# Designing a minibinder for rice ubiquitin-fold modifier-conjugating enzyme 1

The target is ubiquitin-fold modifier-conjugating enzyme 1 from Oryza sativa subsp. japonica. Its modelled binding site spans a helical surface and the neighboring strands and loops.

Target sequence: MEGWDKGTKSVVGEIPLLSTRAGPRDGEAWRQRLKEEYRALIAYTSVNKSKDNDWFRISAANPEGTRWEGTCWYVHNLRRYEFPLQFDIPVAYPQVAPEIELPTLDGKTHKMYRGGKICLTVHFKPLWAKNCPRFGIAHALCLGLAPWLAAEVPILVDSGMVKHKDDEAAPADAAAAASGSAAAS

Starting minibinder, 94 residues: SNEDAKSVTFLLGDMTLVVDGKTATLTYDGKVYEYEYDTDILEKAREIKSEEDAEDVLFDIMFDIIQGYPDNPSDLFDGLKEEEANSPLEVIFN

Modelled complex:
């Protein structure tokens, strides 16, 4: 698993592998695949809670299980930054991985395509293909989204492109003006 | 005995699951959820030999319930984890 840190390699190994090769149009086999997806997600969140890193919540947003929505977060400088999380299951799933979207970050980093679709490392697609159908939604979150948040959120916060919700209610311009005033004083 | 039982109840803190023949009924946080199987599933509960077995049966039935609802209340798994952390799982045959 070249391109991932040691912590990610360890955690991904704790996520149950899936077995059913089925996409949204495969009827009963898709229902079986969805069951496997939820088992893997539950196991992954349990592992994360045991490591004090319960960093996302997600569920299917429709009965067909083809739209997934939730929230993720990242702690930077002792502050929790939360982002809406969404994606569709592609027609060619599980051959093709879901394209994860963080719509509130759209346009804020070059590590993102239009619509808030996160840009993953060059290592992701080969690894996904090599492990199909054994990887599922939980693996896409672990190998894709978690490292993306760790690489991008600190930069976005430190540059001022992302603000904490408490700072949005605070007079951020007044804080900047106070800093400029302190320099003048 | 569990061989004579007509229903089984899983108790986990504030979460209650009742299996009565083909029907599973989950109660949690003031809400009631139901699922109807094609066949009697009480025999699956009678095969429970350990707490791990009981946890697996509870999860499988909760998955079926969640998938049977249009709004897909999968946040019930968060409730399952919270209650597991605070309470023992009890299985009662009636």
């Amino acid at each position: 698993m070249e391109g991932w840190d040691k912590g990610t390699k360890s955690v991904v190994g704790e996520i149950p592998l899936l077995s059913t090769r089925a996409g949204p149009r495969d009827g009963e086999a898709w229902r079986q695949r969805l069951k496997e997806e939820y088992r893997a997600l539950i196991a992954y969140t349990s592992v994360n809670k045991s490591k004090d890193n319960d960093w996302f919540r997600i569920s299917a947003a429709n009965p067909e299980g083809t739209r997934w929505e939730g929230t993720c977060w990242y702690v930077h400088n002792l502050r929790r930054y939360e982002f809406p999380l969404q994606f569709d299951i592609p027609v060619a799933y599980p051959q093709v991985a879901p394209e994860i979207e963080l719509p509130t970050l759209d346009g804020k980093t070059h590590k993102m395509y239009r619509g808030g679709k996160i840009c993953l490392t060059v290592h992701f697609k080969p690894l996904w293909a090599k492990n199909c159908p054994r990887f599922g939604i939980a693996h896409a979150l672990c190998l894709g989204l978690a490292p993306w948040l760790a690489a991008e959120v600190p930069i976005l916060v430190d540059s001022g492109m992302v603000k904490h919700k408490d700072d949005e209610a605070a007079p951020a311009d007044a804080a900047a003006a106070a800093s400029g005033s302190a320099a003048a004083s | 005995s569990n061989e004579d039982a007509k229903s089984v109840t899983f108790l986990l803190g504030d979460m209650t699951l009742v299996v009565d023949g083909k029907t599973a009924t989950l109660t949690y946080d003031g809400k009631v959820y139901e699922y109807e199987y094609d066949t009697d599933i009480l025999e699956k509960a009678r095969e429970i030999k350990s707490e791990e077995d009981a946890e697996d049966v509870l999860f499988d039935i909760m998955f079926d319930i969640i998938q049977g609802y249009p709004d897909n209340p999968s946040d019930l798994f968060d409730g399952l984890k919270e209650e597991e952390a605070n309470s023992p799982l009890e299985v009662i045959f009636n």

All structures and binding outcomes here are computed predictions, and none comes from an assay. Each candidate adds mutations to the running best, initially the starting design, and is compared with it. Mutations are always in the binder.

## The binder's scaffold and helix 2

What happens with Y33->F in strand 4 and K44->E in helix 1?

Predicted binding is essentially unchanged. Like the starting design, this candidate cannot be placed reliably on the target, so removing a hydroxyl and reversing a charge bring no evident benefit.

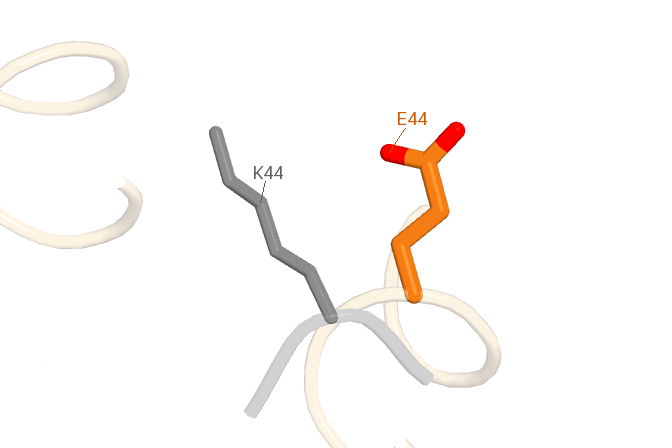
K44->E is shown with no target residue near enough to draw; close-ups color the old side chain gray, the new one orange and target residues blue. Only one of the repeated predictions is pictured each time, with dashes for its possible hydrogen bonds; only those that persist from model to model count as bonds in the text.

How does F59->I in helix 2 fare alone?

It gives a poorer predicted binder. A smaller, branched side chain replaces an aromatic ring, but neither design has a dependable binding geometry to explain the loss.

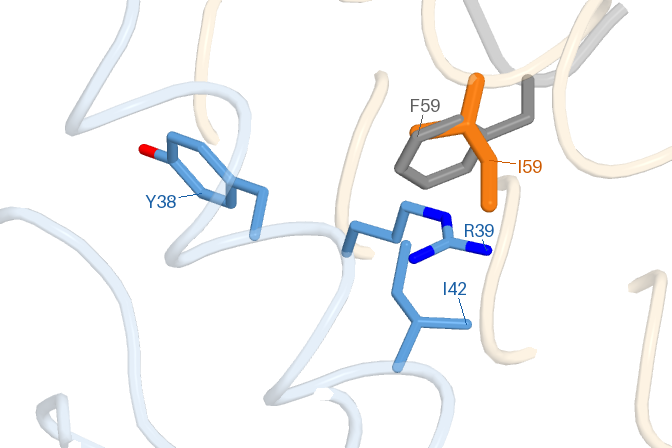
F59->I is shown with target Y38, R39 and I42.

What follows from M15->A in strand 2 with D75->K in helix 3?

Predicted binding is reduced. One mutation trims a hydrophobic side chain and the other reverses a charge, with no trustworthy contacts to show which matters.

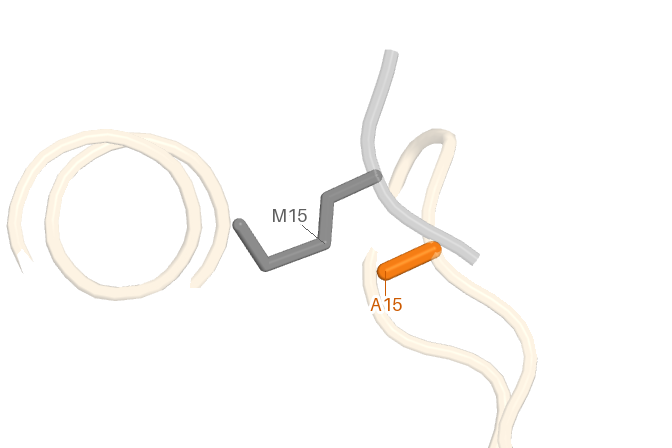
M15->A is shown with no target residue within drawing range.

What if D53->E in helix 2 accompanies M15->A and D75->K?

Predicted binding is about level with the running best. The longer acid at position 53 seems to offset the cost of the other two mutations, though the still uncertain complex does not show how.

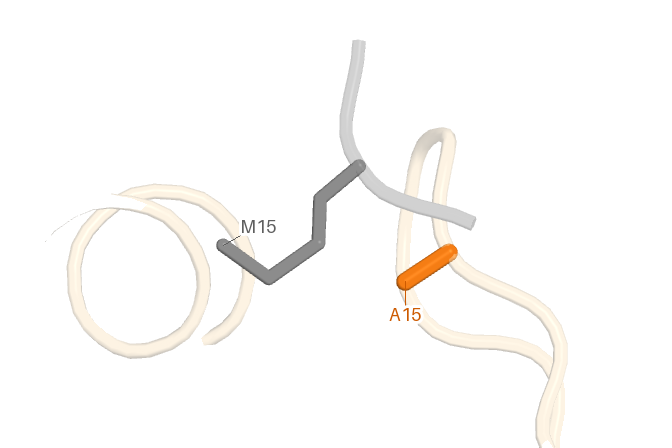
M15->A appears in this candidate without any target residue close enough to draw.

How does helix 2 respond to F59->V and F63->Y?

The pair is computed to be unfavorable. One ring gives way to a small branched group and another gains a hydroxyl. The binder's placement stays too doubtful to supply a reason.

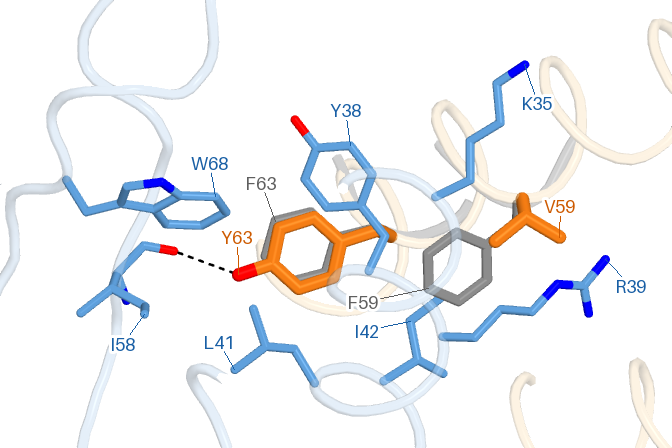
F63->Y and F59->V are shown, with the old binder overlaid on the new pose, near target K35, Y38, R39, L41, I42, I58 and W68.

What about D56->E and Q67->F, also in helix 2?

Predicted binding stays much the same. A longer acid and a new aromatic ring do not settle the binder into a definite position.

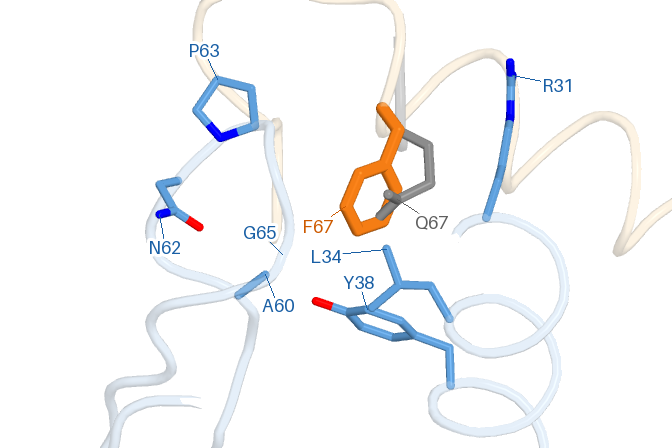
Q67->F is shown with target residues including R31, L34, Y38 and P63.

What does F59->I do alongside the loop mutation N72->H?

This candidate is a poorer predicted binder, as with F59->I alone, and again offers no reliable contacts to interpret. The starting design remains the running best.

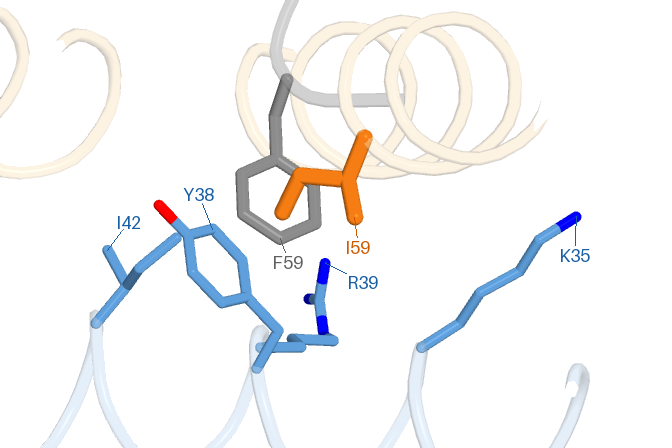
F59->I is shown with target K35, Y38, R39 and I42.

## Binder helices 2 and 3

What comes of D56->N in helix 2 with P73->K and K81->Q in helix 3?

Predicted binding is greatly improved, and this candidate becomes the running best. The complex now has a well-defined arrangement. Binder N56 hydrogen-bonds to target R39. Binder K73 rests against target A60 and hydrogen-bonds to the loop backbone at N62 and P63. Binder Q81 lies against target I42 and hydrogen-bonds to T45.

Glutamine may suit this basic region better than lysine does, and replacing proline supplies hydrogen-bond donors for the loop. Because the mutations arrive together, none can take sole credit.

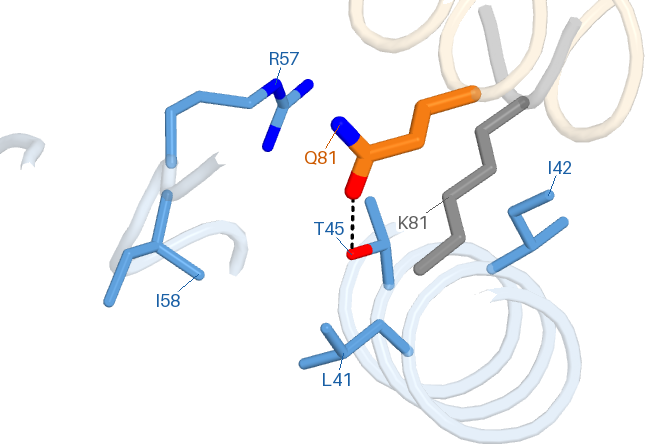
K81->Q is shown, with the old binder overlaid on the new pose, near target L41, I42, T45, R57 and I58.

What is the effect of N56->Y in helix 2 and F77->I in helix 3?

Predicted binding is sharply reduced, and both are discarded. In the running best, binder N56 bonds to target R39, while binder F77 nestles among target Y38, L41, I42 and S59. The mutant loses its clear placement. Isoleucine may underfill that largely hydrophobic patch, tyrosine may be too bulky at position 56, or both.

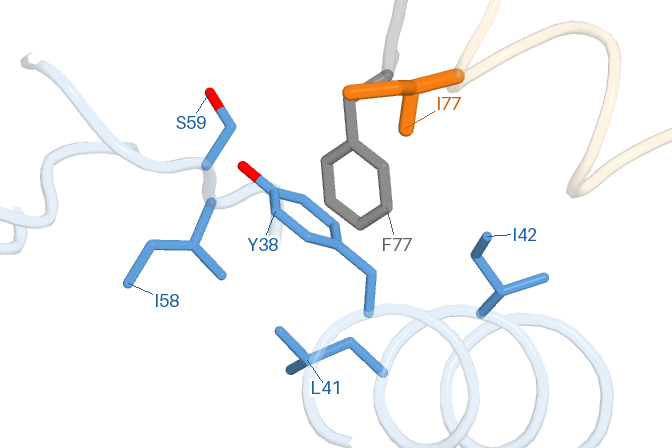
F77->I is shown with target Y38, L41, I42, I58 and S59.

How do F63->Y in helix 2 and D78->H in helix 3 fare together?

They make a poorer predicted binder and are not kept. Binder F63 sits against target R31, L34, K35 and Y38. Tyrosine retains K35 and Y38 and bonds to the R31 backbone, but loses L34. Binder D78 only grazes target S59, whereas histidine leans on R57 and hydrogen-bonds to it and to the I58 backbone.

Elsewhere, binder K73 loses its bonds to target N62 and P63, and binder F77 loses target S59. These losses may outweigh the new hydrogen bonds.

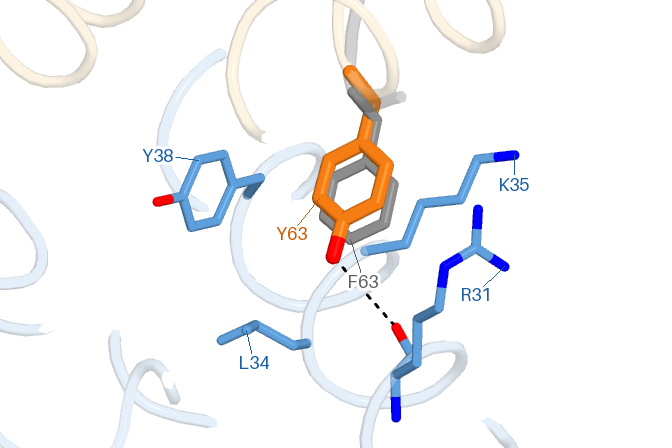
F63->Y is shown with target R31, L34, K35 and Y38.

## The binder's periphery

What results from pairing K44->E in helix 1 with D53->E in helix 2?

Predicted binding is slightly improved, and both join the running best. Neither position holds a persistent target contact before or after, so contacts do not explain the gain. A more negative binder might complement the basic site, although K44->E brings no evident gain when paired with Y33->F in the starting design.

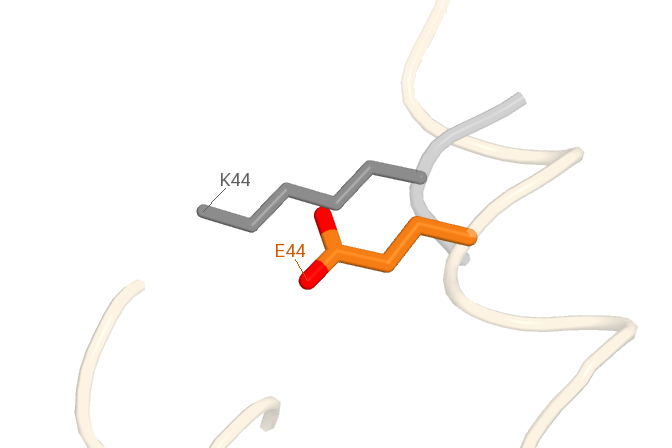
K44->E is shown with no target residue near enough to include.

## Along the target's strand, helix and loop

What does D78->L in helix 3 do alone?

It is computed to be favorable and is carried forward. The aspartate only brushes target I58 and S59, while leucine settles against R57 and S59. An acid might seem the natural partner for arginine, but arginine also has a hydrocarbon stem, which leucine probably covers.

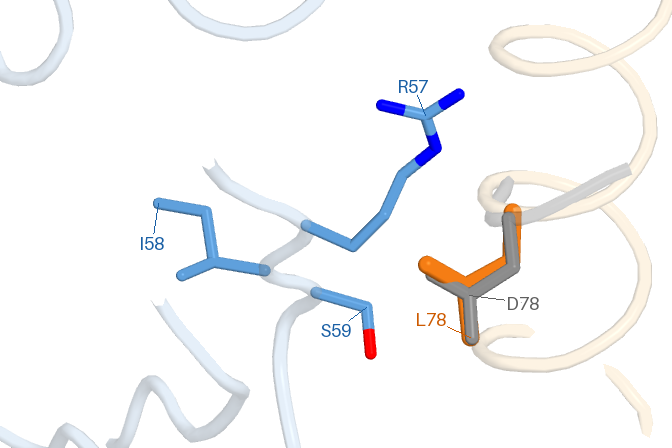
D78->L is shown with target R57, I58 and S59.

And Q81->H, one turn along the same helix?

This is a far poorer predicted binder, so glutamine stays. Binder Q81 touches target I42 and hydrogen-bonds to T45, but with histidine the whole arrangement becomes uncertain. This single mutation shows that the position is sensitive, perhaps because a rigid ring cannot match the reach and bonding geometry of glutamine.

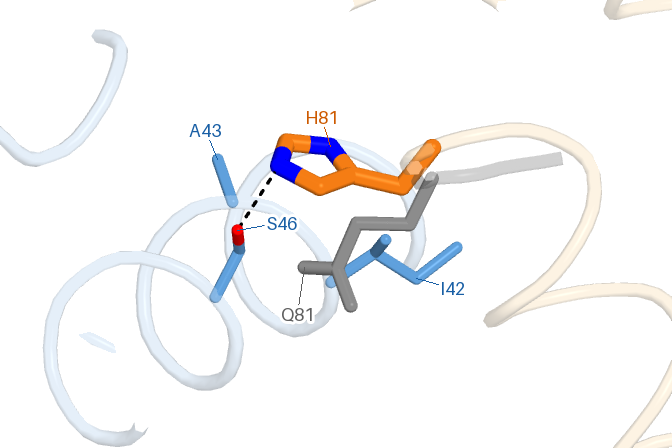
Q81->H is shown, with the old binder overlaid on the new pose, near target I42, A43 and S46.

What happens when F59->I in helix 2 is combined with K73->Q in helix 3?

The candidate is a slightly better predicted binder and becomes the running best. Binder F59 contacts target K35, Y38, R39 and I42, of which isoleucine keeps R39 and I42. Binder K73 by now bonds only to the target backbone at P63, whereas glutamine bonds at A60 and N62.

Other contacts shift too. Binder L78 gains target I58, binder E84 gains target S46, and binder Q81 trades its bond to target T45 for one to the I58 backbone. Binder D60 loses a salt bridge to target K35, and binder S74 a hydrogen bond to target S59. Since F59->I is unfavorable in the starting design, K73->Q or the altered surroundings may compensate, but neither mutation is isolated here.

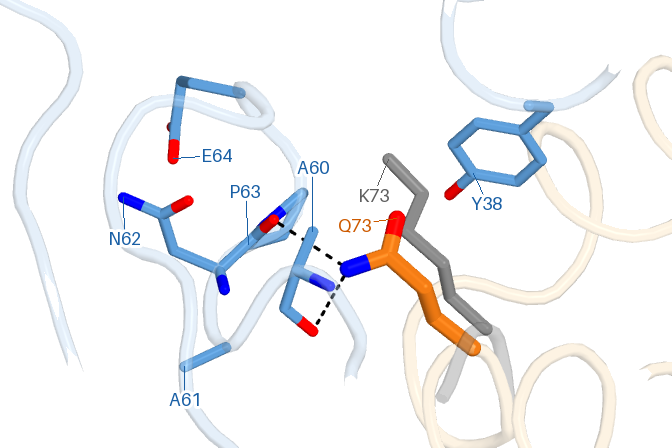
K73->Q is shown with target Y38, A60, A61, N62, P63 and E64.

## The whole interface

That last candidate is the overall best, and a far better predicted binder than the start. It carries K44->E, D53->E, D56->N, F59->I, P73->Q, D78->L and K81->Q.

Final sequence: SNEDAKSVTFLLGDMTLVVDGKTATLTYDGKVYEYEYDTDILEEAREIKSEEEAENVLIDIMFDIIQGYPDNQSDLFLGLQEEEANSPLEVIFN

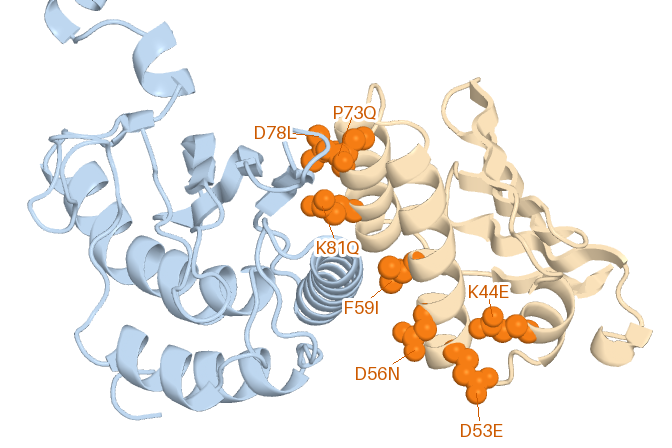
The final complex shows the target in pale blue and the binder in pale orange, with side chains that differ from the start as orange spheres.

The predictions favor a hydrophobic center against the target's helix. In the confidently modelled final complex, binder F63 covers target R31, L34, K35 and Y38, while binder F77 meets target Y38, L41, I42, S59 and W68. The binder's aliphatic I59, I66 and L80 flank these rings, and its L78 extends the packing across target R57 to S59.

Around this center, the predictions favor neutral amides and acids. Binder Q73 and Q81 hydrogen-bond to the target's loop and strand backbone, respectively, and binder D60, D64 and E82 form salt bridges with target R39, R31 and R57, in that order.

The clearest things to avoid are histidine at binder position 81 and a return to aspartate at 78. The pairs N56->Y with F77->I and F63->Y with D78->H are also computed to be unfavorable, while isoleucine at 59 is supported only alongside the other final mutations.